# Fitting a helical minibinder to a GIY-YIG nuclease superfamily protein

How can two helices cover an exposed patch of methionines, leucines and aromatic rings while accommodating the charged groups around it? Burying nonpolar surface is generally favorable, but a polar group that loses its water needs a new partner. This is the problem posed by our target, a GIY-YIG nuclease superfamily protein from Candidatus Lokiarchaeota.

Target sequence: MPLYYVYILKCENIKNGNVSLYTGSTQDLMKRFEQHRKGVGGAKYTRGKKLELVYFETHLTRSDVMKREYEIKSYTSSKKWEIVDEFQKKMEDSKSK

Starting minibinder, 63 residues: QNKEELKEEVFGVMKKLYKLLKEWDEKSGKMSEEEDKEMMKEIQEVQDEFDEMLIEFMLMMAQ

The two are predicted to dock like this:
């Protein structure tokens, strides 16, 4: 039974320095990130950009991951950064809050 | 009781996976081809562990 990932990449356009957030989904996070780094496997949006993985979450079903991906894609930039910041704090925090 | 321990273990592996992916990206272009392949193997192993543990946790929590 595969896990499904929703992830967010921080993308810096190397030509003009503009920063954006890319949302995607996959069943293999490492392979998908490698594809983004190499600009292959349908990763056209992230091609030519400096990438950083800043968020991921998991779902048990394709239906749930598709719903979540759609929901995150519809967020404002401010809301996306809010969930990214919360995730980053959790990943860096070794203490219980 | 076992659920809480497994949850903490899953979260620990999740942090490890995240850290390795970040290190791999930060070291891009600074590693030999051999070092890159070794890091990819470690990341794959940790990701496989995370997937298995998370599935086990979800099944334990099943409704």
């Amino acid at each position: 039974m595969p896990l499904y990932y929703v992830y967010i990449l921080k993308c810096e356009n190397i030509k003009n320095g503009n920063v954006s957030l890319y949302t995607g989904s996959t069943q293999d996070l490492m392979k998908r990130f490698e594809q983004h780094r190499k600009g292959v496997g349908g990763a056209k949006y992230t091609r030519g950009k400096k990438l950083e993985l800043v968020y991921f979450e998991t779902h048990l079903t394709r239906s749930d991951v598709m719903k979540r991906e759609y929901e995150i894609k519809s967020y404002t930039s401010s809301k996306k950064w809010e969930i990214v910041d919360e995730f980053q704090k959790k990943m860096e925090d070794s203490k219980s809050k | 009781q076992n659920k809480e321990e497994l949850k903490e273990e899953v979260f620990g592996v999740m942090k490890k996976l995240y850290k390795l992916l970040k290190e791999w990206d930060e070291k891009s272009g600074k590693m030999s081809e051999e070092e890159d392949k070794e890091m990819m193997k470690e990341i794959q192993e940790v990701q496989d562990e995370f997937d298995e543990m998370l599935i086990e946790f979800m099944l334990m929590m099943a409704q």

Binder helix 1 runs from target M91 and F87, past F56, to F33 and R37. Helix 2 runs from target M30 to Y5, L3 and L60. All structures and binding outcomes here are computed, not measured. Each variant is made from the running best, initially the starting design, and compared with it.

## 1. K15N

Predicted affinity falls with K15N. Binder K15 lies against target M91 and hydrogen-bonds to the backbone of target D93. The variant has no reliably modelled placement, so we can only infer that short, polar asparagine covers the methionine less well than lysine's hydrocarbon stem.

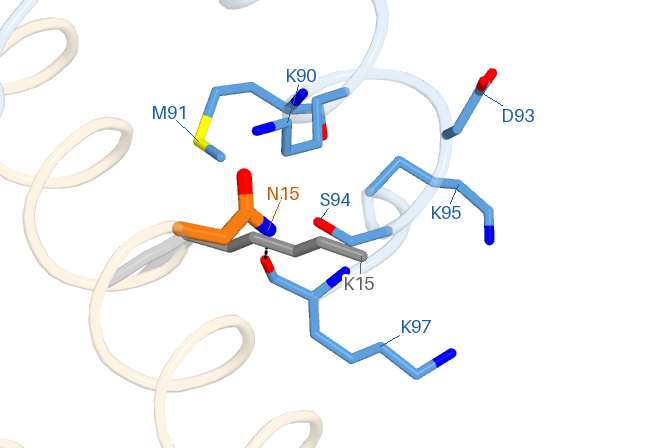
Binder K15N near target M91 and D93, with the old side chain gray, the new one orange and target residues blue. Each close-up shows one of several predicted models, with close polar atoms joined by dashes; a bond that most other predictions lack is treated as absent in the text.

## 2. Y18H+L21I

Y18H+L21I is predicted to impair binding severely. Binder Y18 nestles among target F56, F87 and M91 and hydrogen-bonds to Q88, while binder L21 meets target L29, M30 and L53. The new contacts are uncertain. A smaller, more polar ring or a differently branched side chain could each spoil this nonpolar fit.

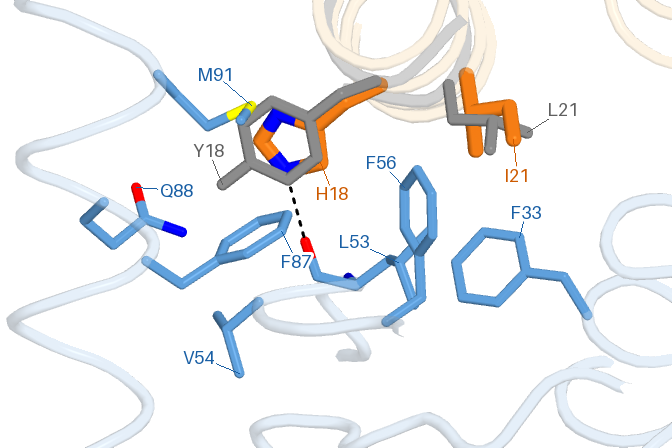
Binder Y18H+L21I near target L53, F56, F87 and Q88.

## 3. M14W+L54T+I55F

With M14W+L54T+I55F, predicted binding is much weaker. Binder M14 normally touches target F56, F87 and M91, and binder L54 and I55 share target L3. No dependable complex emerges. The bulky new rings may crowd the interface, but the three effects cannot be separated.

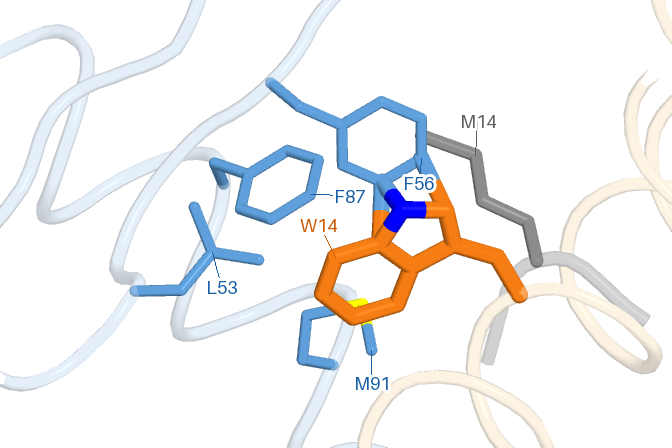
Binder M14W near target F56, F87 and M91.

## 4. F11R

F11R is predicted to be damaging. Binder F11 rests against target K90 and M91. The arginine cannot be placed with confidence, though it plausibly trades nonpolar cover for an unwelcome positive charge near that lysine.

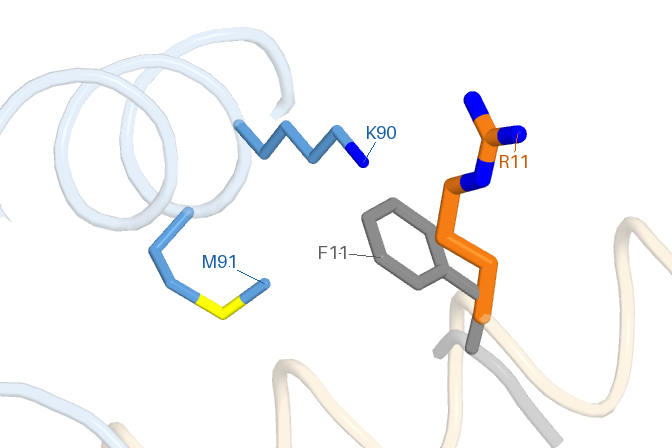
Binder F11R beside target K90 and M91.

## 5. K15Q+Y18L+M40Q

Predicted affinity is lower for K15Q+Y18L+M40Q. Binder K15 and Y18 both contact target M91, whereas binder M40 only grazes target M30 and E34. The new geometry is unresolved. One possible cost is that leucine offers neither an aromatic face to the target's phenylalanines nor a hydroxyl to its Q88.

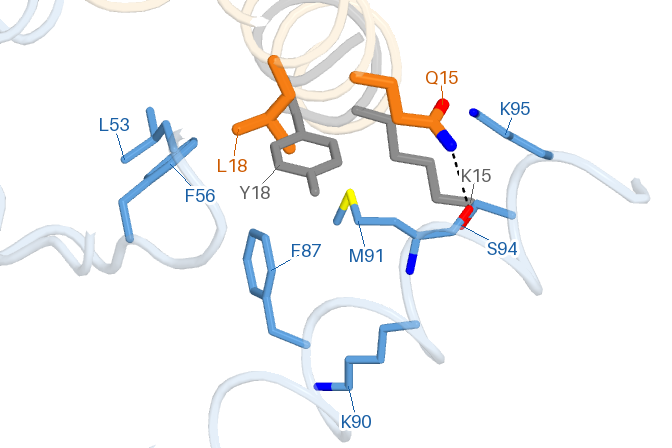
Binder K15Q+Y18L near target F56, F87 and M91.

## 6. F11Y+I55L

F11Y+I55L gives weaker predicted binding. One mutation adds a hydroxyl to the ring beside target K90 and M91, and the other moves a branch point beside target M1 and L3. Without a trustworthy structure, contacts do not explain why such modest changes hurt.

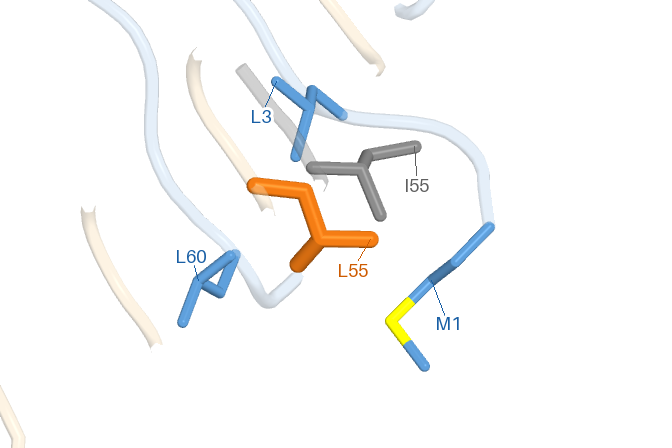
Binder I55L near target M1, L3 and L60.

## 7. K15M+D25H+F50A

For K15M+D25H+F50A, predicted affinity falls. Beforehand, binder K15 touches target M91, binder D25 touches target F33, and binder F50 spans target Y5, F56 and T58. The variant's arrangement is uncertain. Alanine could leave a gap where the ring was, although the other mutations may contribute.

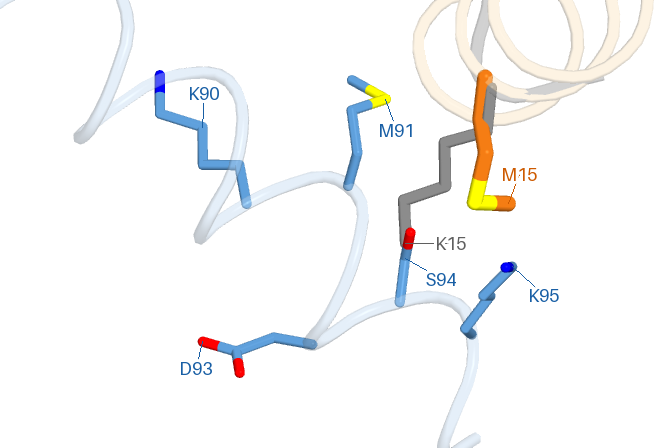
Binder K15M near target M91 and D93.

## 8. D48N+D51E

D48N+D51E is predicted to improve binding and becomes the running best. Binder E51 keeps the aspartate's contact with target L3 and its hydrogen bond to target Y5, and the longer chain now also lies against Y5. Binder position 48 has no persistent target partner before or after. Either the added packing or the removal of a negative charge could account for the gain.

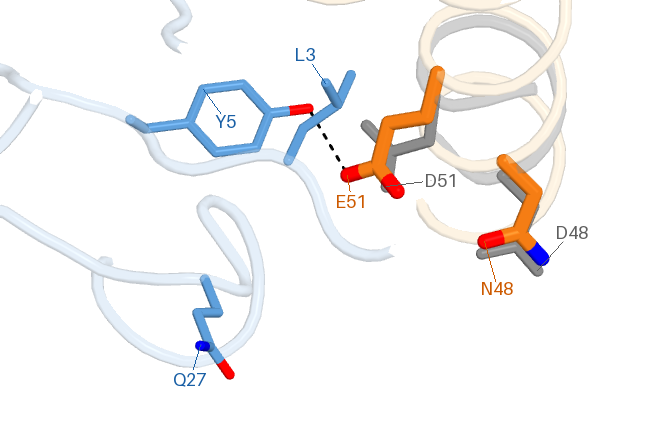
Binder D48N+D51E near target L3, Y5 and Q27.

## 9. F11V+Q47K

Predicted affinity falls sharply with F11V+Q47K. Binder Q47 hydrogen-bonds to target D28 and the backbone of target M30. An amide can both donate and accept hydrogen bonds, whereas lysine only donates, so even a complementary charge may be a poor substitute. Valine also has less reach than F11 toward target K90 and M91. Both ideas are tentative, since the new complex is not reliably modelled.

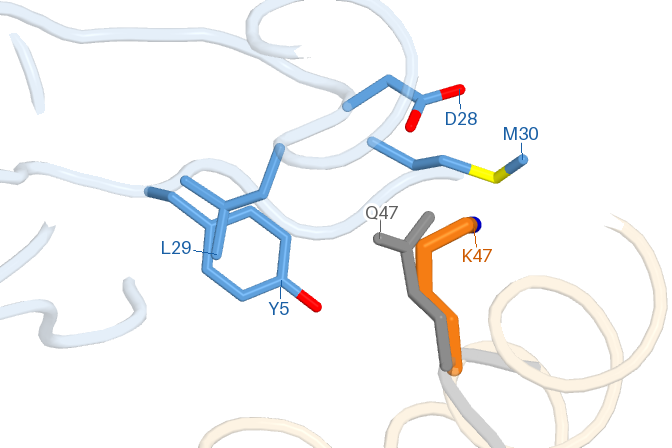
Binder Q47K near target D28, L29 and M30.

## 10. K15Y+D25F+F50K

K15Y+D25F+F50K is predicted to impair binding. Both new rings find partners: binder Y15 extends beyond target M91 to S94 and K95, and binder F25 beyond target F33 to L9, R37 and L51. However, binder K50 abandons target Y5, F56 and T58, binder L21 loses target L29 and M30, and binder E26 approaches the like-charged target E52. New contacts at the edges apparently fail to offset these costs.

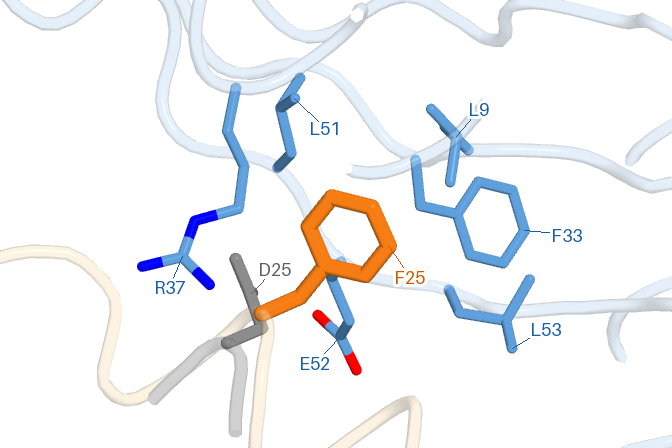
Binder D25F near target L9, F33, R37 and L51.

## 11. L54T

Predicted affinity rises with L54T, which is carried forward. Binder L54 touches target L3 and T58, while threonine retains only L3. That loss does not explain the gain, though a smaller, more polar residue may suit this spot. The same mutation appears in variant 3, which suggests that the trouble there comes from its companions.

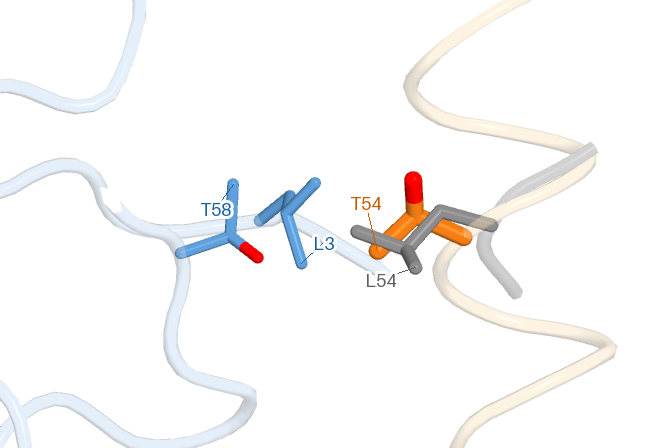
Binder L54T beside target L3 and T58.

## 12. F11Y+W24F

Predicted binding is weaker with F11Y+W24F. Binder W24 covers target M30, F33 and E34, but the smaller phenylalanine meets only target R37. Binder Y11 loses target K90 and merely brushes M91, and binder Y18 loses target L53. Reduced coverage at either end of helix 1 could be responsible.

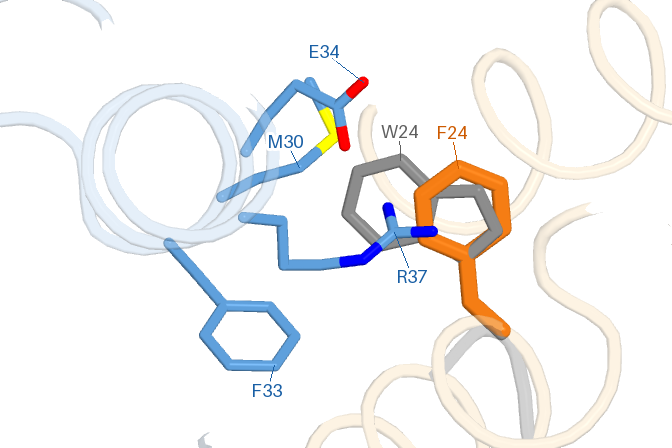
Binder W24F near target M30, F33, E34 and R37.

## 13. F11L+K22G

F11L+K22G is predicted to be tolerated, with little change, and the running best stays as it is. Binder L11 keeps target K90 but loses M91, and glycine removes binder K22's salt bridge to target E52. The salt bridge may be worth little, as is common for ion pairs exposed to water, although the mutations could also offset each other.

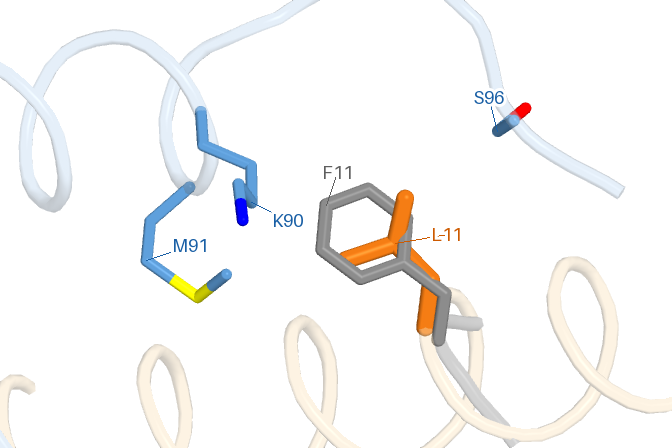
Binder F11L near target K90 and M91.

## 14. I43R+F50M+I55L

With I43R+F50M+I55L, predicted affinity is far lower. The binder sits differently: its residue 43 leaves target M30 and only skims L60, its residue 50 exchanges target Y5 and F56 for L3, and its residue 55 moves from target M1 and L3 to F56 and M91. Placing a charge beside M30 while removing the F50 ring may undermine the original arrangement.

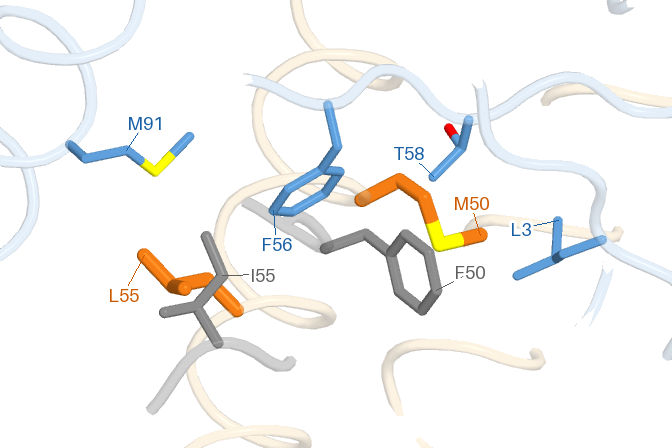
Binder F50M+I55L near target L3, F56, T58 and M91, with the old binder laid onto the new pose.

## 15. K15V+E51D+M58K

K15V+E51D+M58K is predicted to be advantageous and becomes the running best. Binder V15 gives up hydrogen bonds to target S96 and the D93 backbone, but lies against target M91 and S94. Binder K58 keeps methionine's contacts with target T58 and L60 and adds a hydrogen bond to the T58 backbone. Binder position 51 returns to aspartate with its contacts intact.

Elsewhere, binder Q47 gains a hydrogen bond to the target L29 backbone and binder I55 reaches target L60, while binder M14 loses target M91. Valine's compact nonpolar surface and lysine's polar tip are both plausible benefits, but neither is tested alone.

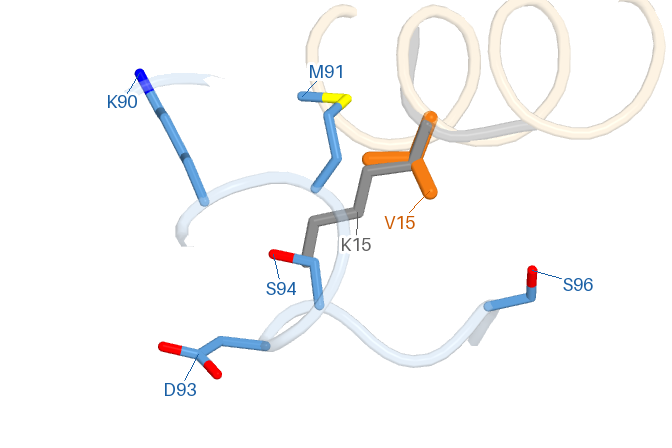
Binder K15V near target M91, D93, S94 and S96.

## 16. M14Q+Y18F

Predicted affinity is essentially unchanged by M14Q+Y18F, which is not carried forward. Binder F18 loses the hydrogen bond to target Q88 but adds target L53 and V54 to its nonpolar neighbors. Binder Q14 keeps target F56 and exchanges F87 for M91. At position 18, the ring seems to matter more than the hydroxyl.

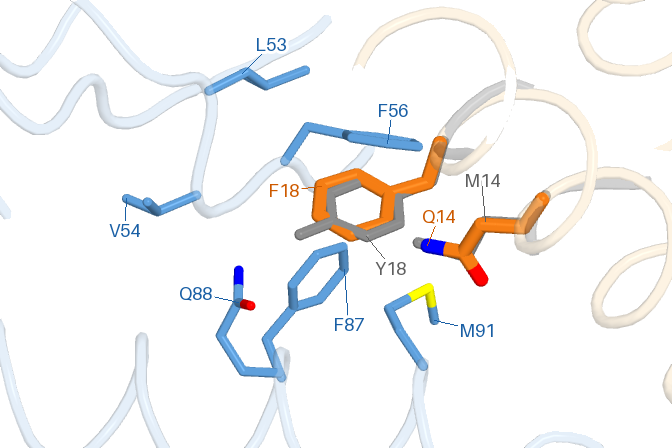
Binder M14Q+Y18F near target F56, F87, Q88 and M91.

## 17. Y18F+L21V+M40Q

Y18F+L21V+M40Q lowers predicted affinity. Binder F18 makes the same contacts as in variant 16. Binder V21 keeps target L53 and gains F33, but no longer reaches target L29 or M30. Binder Q40 picks up target M30 as binder Q44 loses it. Shortening residue 21 is a likely cause, although M40Q cannot be excluded.

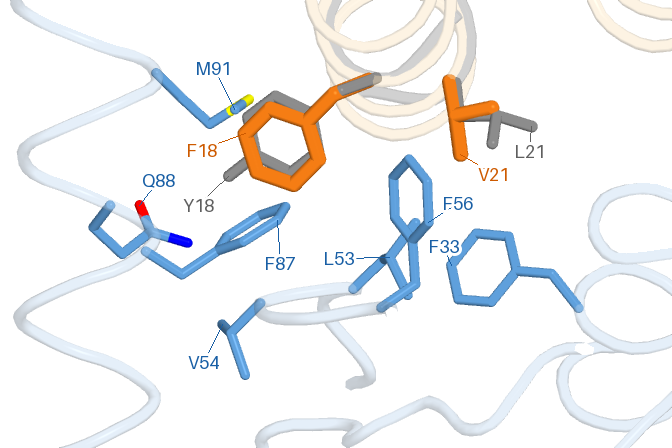
Binder Y18F+L21V near target F33, L53, F56 and F87.

## The overall best design

Variant 15 is the overall best. It carries K15V+D48N+L54T+M58K relative to the start, its predicted binding is much stronger, and its interface is modelled with confidence.

Final sequence: QNKEELKEEVFGVMVKLYKLLKEWDEKSGKMSEEEDKEMMKEIQEVQNEFDEMTIEFKLMMAQ

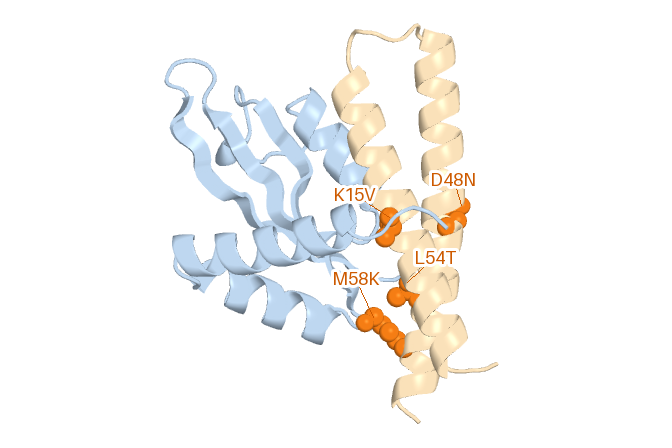
The final complex, with the target pale blue, the binder pale orange and side chains that differ from the start as orange spheres.

## What this target wants from a binder

The predictions favor a nonpolar center, although most evidence comes from combined mutations. On the binder, that means an aromatic ring at 18 against target F56, F87 and M91, leucine at 21 reaching target L29 and M30, and phenylalanine at 50 across target Y5, F56 and T58. Binder F11, W24 and I43 extend this cover, and a compact valine at 15 suits target M91.

Around the center, the favored design offers specific polar partners: binder Q47 for target D28 and the nearby backbone, an acidic residue at 51 for target Y5, and lysine at 58 for the target T58 backbone. Threonine is preferred to leucine at binder position 54, the only gain traced to a single mutation. Binder positions 14 and 22 appear more permissive.

The predictions argue against arginine at binder position 11 and asparagine at 15. Less directly, they discourage removing the rings at 18 or 50, putting beta-branched residues at 21, and introducing positive charge at 43 or 47. Extra contacts at the rim are not expected to make up for a disrupted center.